Swapping residues in a minibinder against a Streptomyces gamma carbonic anhydrase family protein

The target was a gamma carbonic anhydrase family protein from Streptomyces.

Target sequence: MIHHYQGRVPDVSPTAYVAPSADLIGAVTVADQASIWFQAVLRADQNEIRIGARSNVQDGTVIHCDTSQWHGRPVVIGEDVTIGHKVHLHGCTIGDRCVVGSGSVVMDGADLPPYTFVAVGSVVRPNYSPKPGMLLVGNPARALRPLTDDERDYIERASDSYLDLAKNYSERTD

Starting binder: GAAEVMRDAKELNSEAHDELGPKYTPEVAAELAEKVIRKFESEPDFTDELAERVREFFRRSAQ

Here is the predicted structure of the unmutated complex.
């Protein structure tokens, strides 16, 4: 469902897929070939939410911009990013080609550089920013090691897989 | 300037989180804030506003 809020209107690319049960509120931008899946909630009522090209936001994920007195924080998601199921993103920046594993939490001011892989169920504390290309694990999440070449390849294939899936869902007649 | 100070704070914060994990407490965060402030406080463009910005950054980092 597309929801206007105080004159702010979601801007969804014609090539993006947004599932019928997803809710987009206010200043949400969904770029080319991005996909927003079932029961996801993107609420941009205090600041912006930007979803980069070819990125996917999977089922039941909740994204909200920071409501702090310091101008609030947008949520910025780069290109070719995979946001797993039931993730909570709040006021954070996620660079290109990141994976945020299902059930993870990423808090205000966290700044994940490209090729960050957040293991399922991790909690990334406020303002945390590892070096690029790291696997983050735990609660609180810590940089465990650099990604392997296979893990980097997986990130690309996961994004590509969701491009195909979004196309198939866009072509549904029911 | 301010960009250099905040970059230093961000780097120090992330190193401390990686090292300490659950032992990264509000008390540790406050100590790190003062460490950054002391490093830069003698520079001509370092202001009280920038110092408070560093303190707030670490205060939030420990939440």
């Amino acid at each position: 469902m597309i929801h206007h809020y105080q004159g702010r209107v979601p801007d969804v690319s014609p090539t993006a897929y947004v599932a019928p049960s997803a809710d987009l509120i206010g200043a949400v931008t969904v770029a080319d070939q991005a996909s927003i899946w079932f029961q996801a909630v993107l609420r941009a009522d205090q600041n912006e939410i930007r979803i980069g090209a070819r990125s996917n936001v999977q089922d039941g994920t909740v994204i909200h911009c920071d409501t702090s007195q310091w101008h609030g924080r947008p949520v910025v998601i780069g290109e070719d990013v995979t946001i797993g199921h039931k993730v909570h993103l709040h006021g954070c920046t996620i660079g290109d080609r990141c994976v945020v594993g299902s059930g993870s939490v990423v808090m205000d001011g966290a700044d994940l550089p490209p090729y960050t892989f957040v293991a399922v169920g991790s909690v990334v504390r406020p303002n945390y920013s590892p070096k690029p290309g790291m696997l983050l694990v735990g609660n609180p999440a810590r940089a465990l090691r650099p990604l392997t070449d296979d893990e980097r390849d997986y990130i690309e294939r996961a994004s590509d897989s969701y491009l195909d899936l979004a196309k198939n869902y866009s072509e549904r007649t029911d | 300037g301010a960009a250099e100070v905040m970059r230093d704070a961000k780097e120090l914060n992330s190193e401390a989180h990686d090292e300490l994990g659950p032992k990264y407490t509000p008390e540790v965060a406050a100590e790190l804030a003062e460490k950054v402030i002391r490093k830069f406080e003698s520079e001509p463009d370092f202001t009280d506003e920038l110092a408070e910005r560093v303190r707030e950054f670490f205060r939030r980092s420990a939440q």

Every structure and outcome here came from computational prediction, and none was measured in a lab.

The first mutant combined p.Pro22Asp and p.Arg60Glu. The binder's Pro22, in a loop, had rested against the target's Pro140, while Arg60, on helix 3, had formed salt bridges with the target's Asp66 and Asp108, close to its like-charged Arg73. The mutant was predicted to bind far more weakly than the starting design and was dropped. It could not be placed reliably on the target. Both swaps added negative charge, but their effects could not be separated.

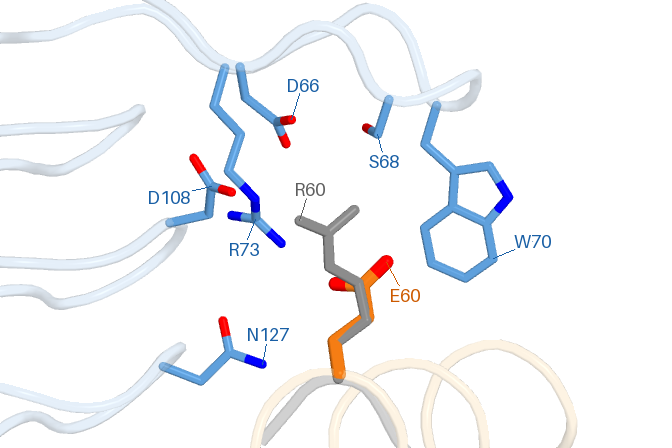
The p.Arg60Glu swap overlaid on the earlier pose near target Asp66, Arg73 and Asp108, with the old side chain gray, the new one orange and target residues blue. Dashes in these pictures mark polar contacts in a single prediction; the discussion ignores those that don't recur across predictions.

Next came p.Glu11Asp with p.Gly21Gln. Glu11, on helix 1, had no lasting contact, and the loop residue Gly21 had only grazed the target's Arg125, Pro140 and Arg142. The predicted effect was strongly negative, with no dependable binding position. Glutamine may have crowded the loop, though aspartate also suits a helix less well than glutamate.

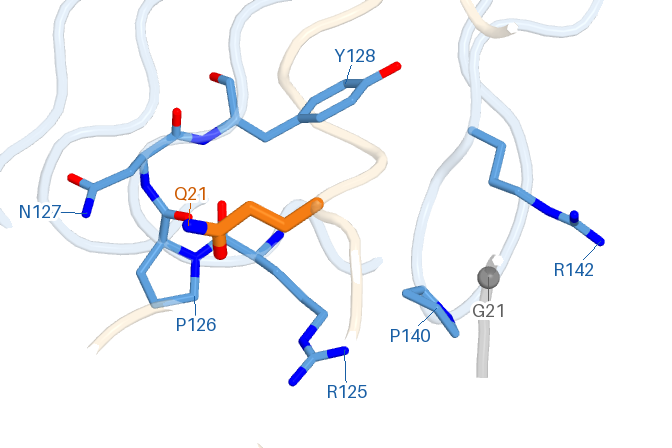
The p.Gly21Gln swap overlaid on the earlier pose near target Arg125, Pro140 and Arg142.

The swaps p.Lys10Gly and p.Asp18Phe both fell on helix 1. Lys10 had made a salt bridge with the target's Asp111 and leaned on its Ser129. Asp18 had lain against the target's Tyr128 and hydrogen-bonded to it and to the Ala143 backbone, while its own backbone bonded to Arg142. This was a far poorer predicted binder, and its placement was uncertain. Neither glycine nor phenylalanine could supply those polar side-chain interactions, a plausible cause.

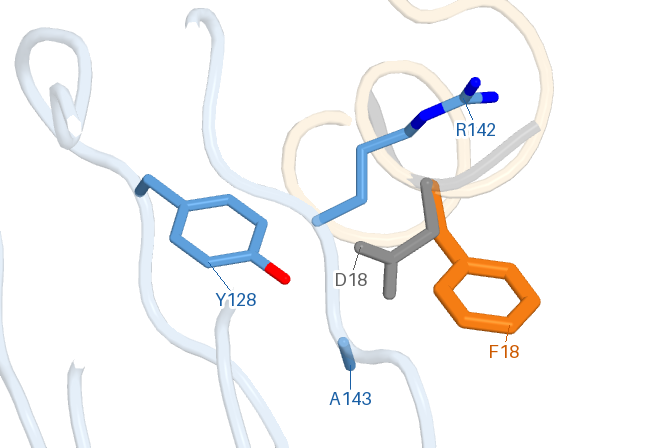
The p.Asp18Phe swap overlaid on the earlier pose near target Tyr128, Arg142 and Ala143.

Then p.Arg60Glu was tried alone, reversing the charge that had paired with the target's Asp66 and Asp108. Predicted binding was much weaker, and no convincing complex emerged. In this background, the design probably depended on those salt bridges.

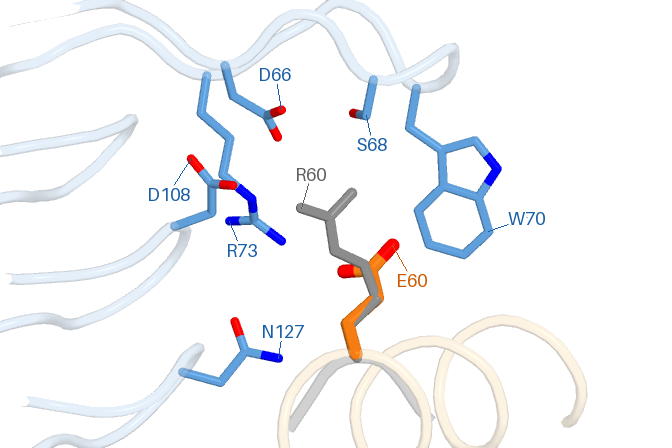
The p.Arg60Glu swap overlaid on the earlier pose near target Asp66, Arg73 and Asp108.

Another single swap, p.Lys10Arg, kept the positive charge beside the target's Asp111 and Ser129. The predicted effect was negative, so the starting design stayed. With no trustworthy pose the cause was unclear, but matching the charge was evidently not enough here.

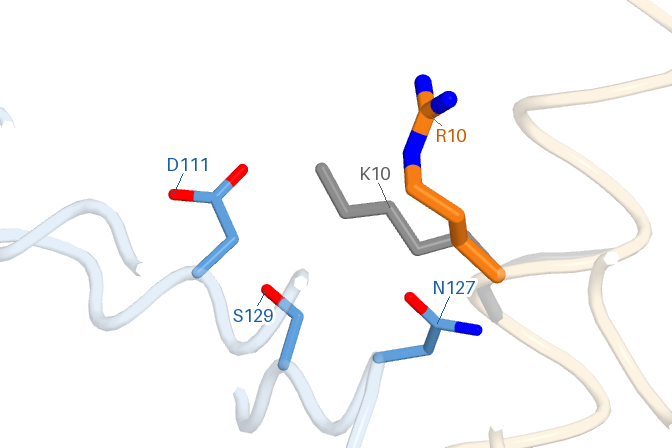
The p.Lys10Arg swap overlaid on the earlier pose near target Asp111, Asn127 and Ser129.

Further along helix 1, p.His17Met replaced a ring that had sat against the target's Arg125 and Tyr128. This mutant was predicted to bind more tightly and became the best design so far. Met17 kept that packing and added a hydrogen bond from its backbone to Arg125. The binder's Gly21 backbone also bonded to that arginine, and its Tyr24 settled against it. Flexible, nonpolar methionine probably fitted better between the tyrosine ring and the arginine's hydrocarbon stem.

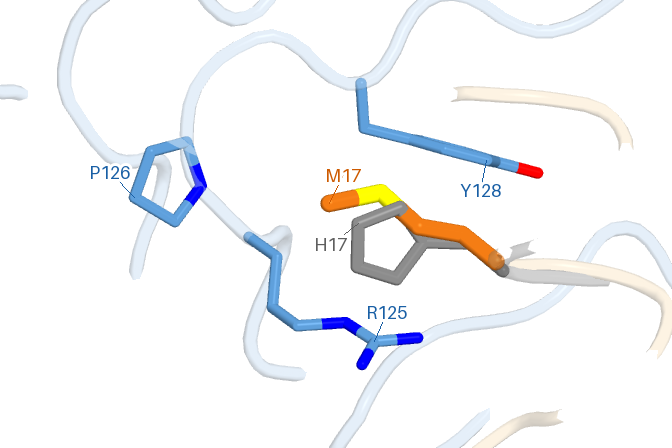
The p.His17Met swap beside target Arg125, Pro126 and Tyr128.

On the Met17 design, p.Ser61Gly removed a helix 3 side chain that had hydrogen-bonded to the target's Asn127. The result was a poorer predicted binder and was set aside. Gly61 only brushed target residues Arg125 to Asn127. Contacts appeared along helix 1, including a salt bridge from binder Glu11 to target Lys131, but apparently did not make up for the lost bond in this setting.

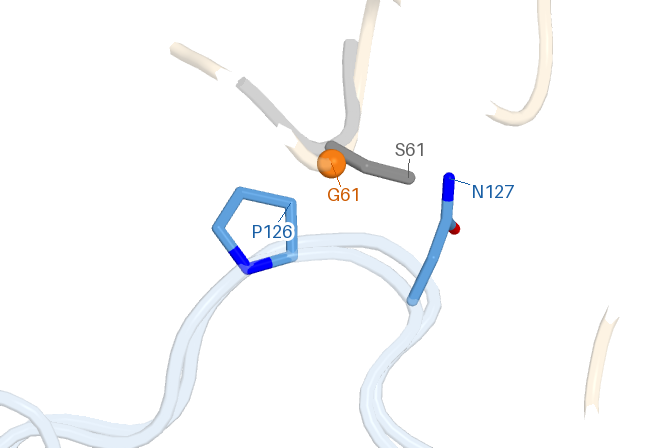
The p.Ser61Gly swap beside target Pro126 and Asn127.

A triple mutant carried p.Asp18Leu, p.Arg53Asn and p.Phe57Ser. Asp18 had linked the target's Tyr128, Arg142 and Ala143. On helix 3, Arg53 had no regular partner, while Phe57 had pressed against the target's Asn127 and bonded to it through the backbone. The predicted effect was sharply negative, leaving no credible pose. Losing either the aspartate's hydrogen bonds or the aromatic surface could have contributed.

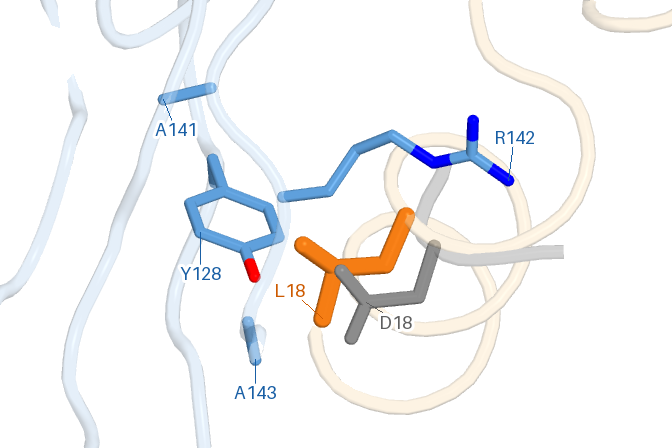
The p.Asp18Leu swap overlaid on the earlier pose near target Tyr128, Arg142 and Ala143.

With p.Gly21Asn, a side chain was added where the binder's loop backbone had bonded to the target's Arg125. The mutant was predicted to bind more weakly than the best design so far. Asn21 lost that bond and merely skimmed the target's Arg125 and Pro140 to Arg142. Glycine's small size and backbone freedom probably suited this spot better.

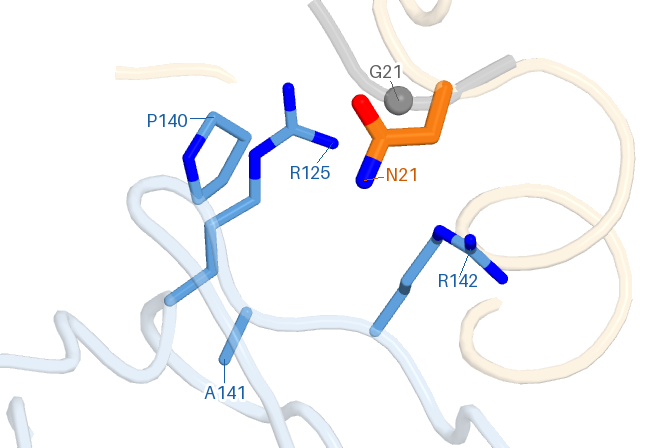
The p.Gly21Asn swap beside target Arg125, Pro140, Ala141 and Arg142.

The next mutant joined p.Asp18Asn, p.Arg53Gln and p.Ser61Met. Asp18 had bonded to the target's Tyr128, Arg142 and Ala143, Ser61 had bonded to its Asn127, and Arg53 had held no steady contact. Predicted binding fell a long way, and the binder found no reliable position. Asparagine kept aspartate's shape without its charge, hinting that the charge mattered, but the other swaps could equally have been responsible.

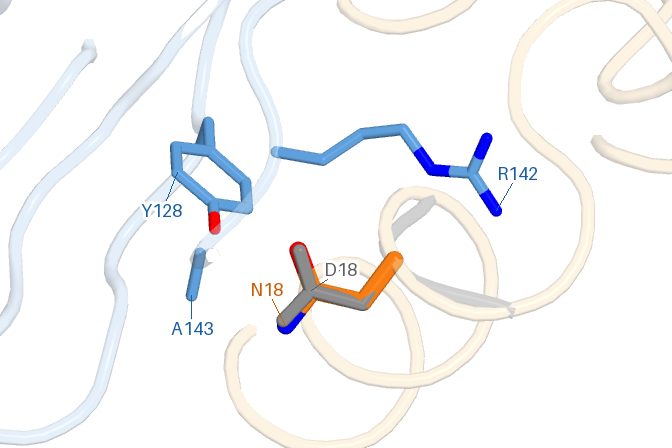
The p.Asp18Asn swap overlaid on the earlier pose near target Tyr128, Arg142 and Ala143.

Around the end of helix 1 came p.Glu19Tyr and p.Gly21Ser. Glu19 had lightly touched the target's Arg142, and the Gly21 backbone had bonded to its Arg125. The pair gave a much poorer predicted binder with an unresolved placement. Even a small side chain may have disturbed position 21, although removing an acid near the target's arginine was another possible cause.

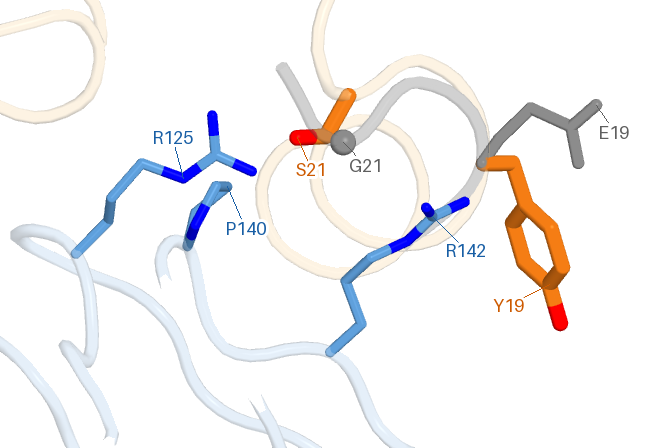
The p.Glu19Tyr and p.Gly21Ser swaps overlaid on the earlier pose near target Arg125, Pro140 and Arg142.

Still on the Met17 design, p.Asn13Tyr was combined with p.Pro22Asp and p.Ser61Gly. Asn13, on helix 1, had made only glancing contact with the target's Pro126 and Asn127. Pro22 had rested on the target's Pro140, and Ser61 had bonded to its Asn127. The predicted effect was positive, and all three swaps were carried forward.

Tyr13 lay along target residues Pro126 to Tyr128 and hydrogen-bonded to the Pro126 backbone. Asp22 made little contact, the Gly61 backbone bonded to the target's Arg125, and Met17 reached its Pro140. Binder Gly21 lost its bond to Arg125, and Tyr24 its packing there. Tyrosine's broad ring and hydroxyl offered an attractive explanation, especially as p.Ser61Gly alone had hurt, but no mutant isolated its contribution.

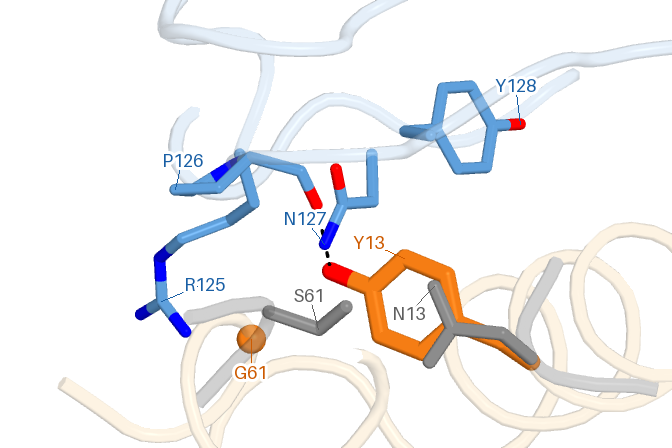
The p.Asn13Tyr and p.Ser61Gly swaps beside target Arg125, Pro126, Asn127 and Tyr128.

That design then received p.Lys10Arg, p.Asp22Phe and p.Phe57Trp. Lys10 had engaged the target's Asp111 and Ser129, Asp22 had hovered near its Arg125, Pro140 and Arg142, and Phe57 had lain on its Asn127. The mutant was predicted to bind far more weakly and was discarded. Arg10 traded the salt bridge for hydrogen bonds to the target's Gly109 and Asn127 backbones, Phe22 met its Asn139 and Pro140, and Trp57 kept the Asn127 contacts. These contacts did not explain so large a drop.

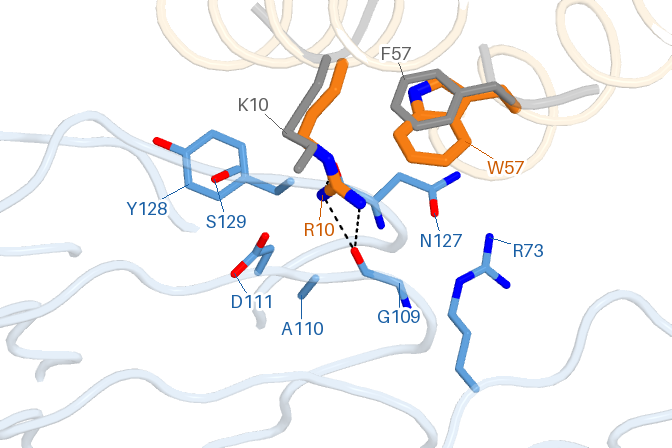
The p.Lys10Arg and p.Phe57Trp swaps near target Arg73, Gly109, Asp111, Asn127 and Ser129.

By itself, p.Phe57Ile exchanged the ring against the target's Asn127 for a branched side chain. The predicted effect was negative. Ile57 retained the packing and backbone bond, but binder Lys10 left the target's Asp111 and Ser129 for Gly109 and Asn127, and Met17 lost touch with the target's Arg125. The different shape may have shifted how the helices sat.

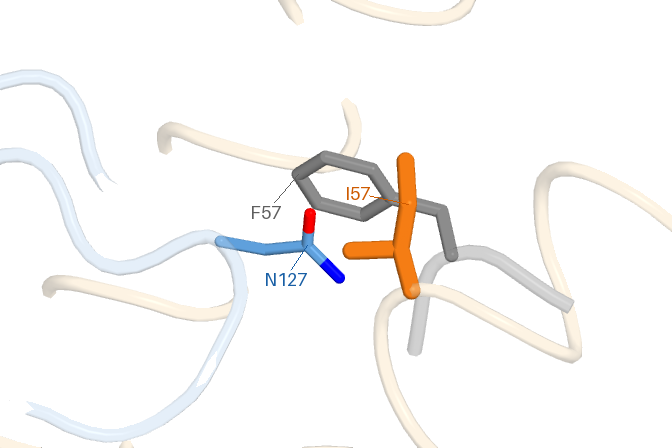
The p.Phe57Ile swap beside target Asn127.

Then p.Lys10Arg and p.Arg60Glu were tried together. In the best design so far, Lys10 had contacted the target's Asp111 and Ser129, while Arg60 had paired with its Asp108, close to its Arg73. The mutant was a better predicted binder, and both swaps were kept.

Arg10 bonded to the target's Gly109 and Asn127 backbones and stayed against Ser129. Glu60 formed a salt bridge with the target's Arg73 and a hydrogen bond with Asn127, plausibly turning a repulsion into an attraction. Each swap alone had hurt the starting design, so the gain probably depended on their pairing, on the swaps adopted since, or on both.

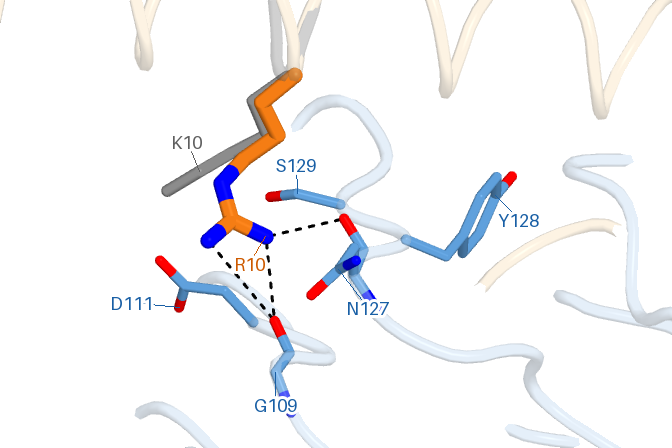
The p.Lys10Arg swap beside target Gly109, Asp111, Asn127, Tyr128 and Ser129.

On that background came p.Tyr13Met and p.Met17Ile. Tyr13 had covered target residues Pro126 to Tyr128 and bonded to the Pro126 backbone, while Met17 had spanned the target's Arg125, Tyr128 and Pro140. Predicted binding was far weaker, and neither swap was retained. Met13 touched only Asn127, and Ile17 only Tyr128. Losing the ring, the hydroxyl and methionine's reach probably left this stretch of the target poorly covered.

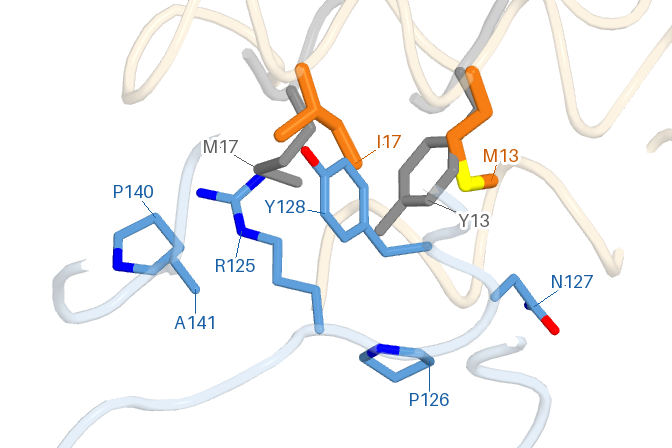
The p.Tyr13Met and p.Met17Ile swaps near target Arg125 to Tyr128, Pro140 and Ala141.

The best design overall carried p.Lys10Arg, p.Asn13Tyr, p.His17Met, p.Pro22Asp, p.Arg60Glu and p.Ser61Gly. It was predicted to bind far more tightly than the starting design, with a confidently modelled interface.

Final binder: GAAEVMRDARELYSEAMDELGDKYTPEVAAELAEKVIRKFESEPDFTDELAERVREFFREGAQ

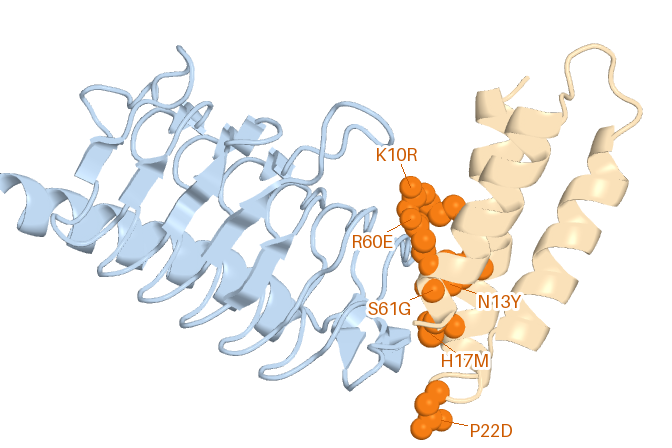
The whole final complex, with the target pale blue, the binder pale orange and side chains that differ from the start as orange spheres.

The predictions favored a binder that gripped the target's Arg125 to Ser129 loop with helices 1 and 3. On helix 1, that meant a hydrogen-bonding aromatic at position 13, a flexible nonpolar side chain at 17, and Ser14 and Asp18 against the target's Tyr128, with Asp18 also reaching the strand at Arg142 and Ala143. On helix 3, they favored Phe57 against the target's Asn127, with Glu56 meeting its Trp70 and His71. Arg10 for backbone hydrogen bonds, Glu60 opposite the target's Arg73, and Gly61 near its Arg125 were favored only in combination with other swaps.

The predictions argued against adding a side chain at binder position 21, replacing Phe57, or giving up Tyr13 and Met17 together. Every mutant lacking Asp18 also fared badly, though each carried other changes. Above all, they favored judging a swap in its surroundings, since several that hurt alone belonged to the best predicted binder.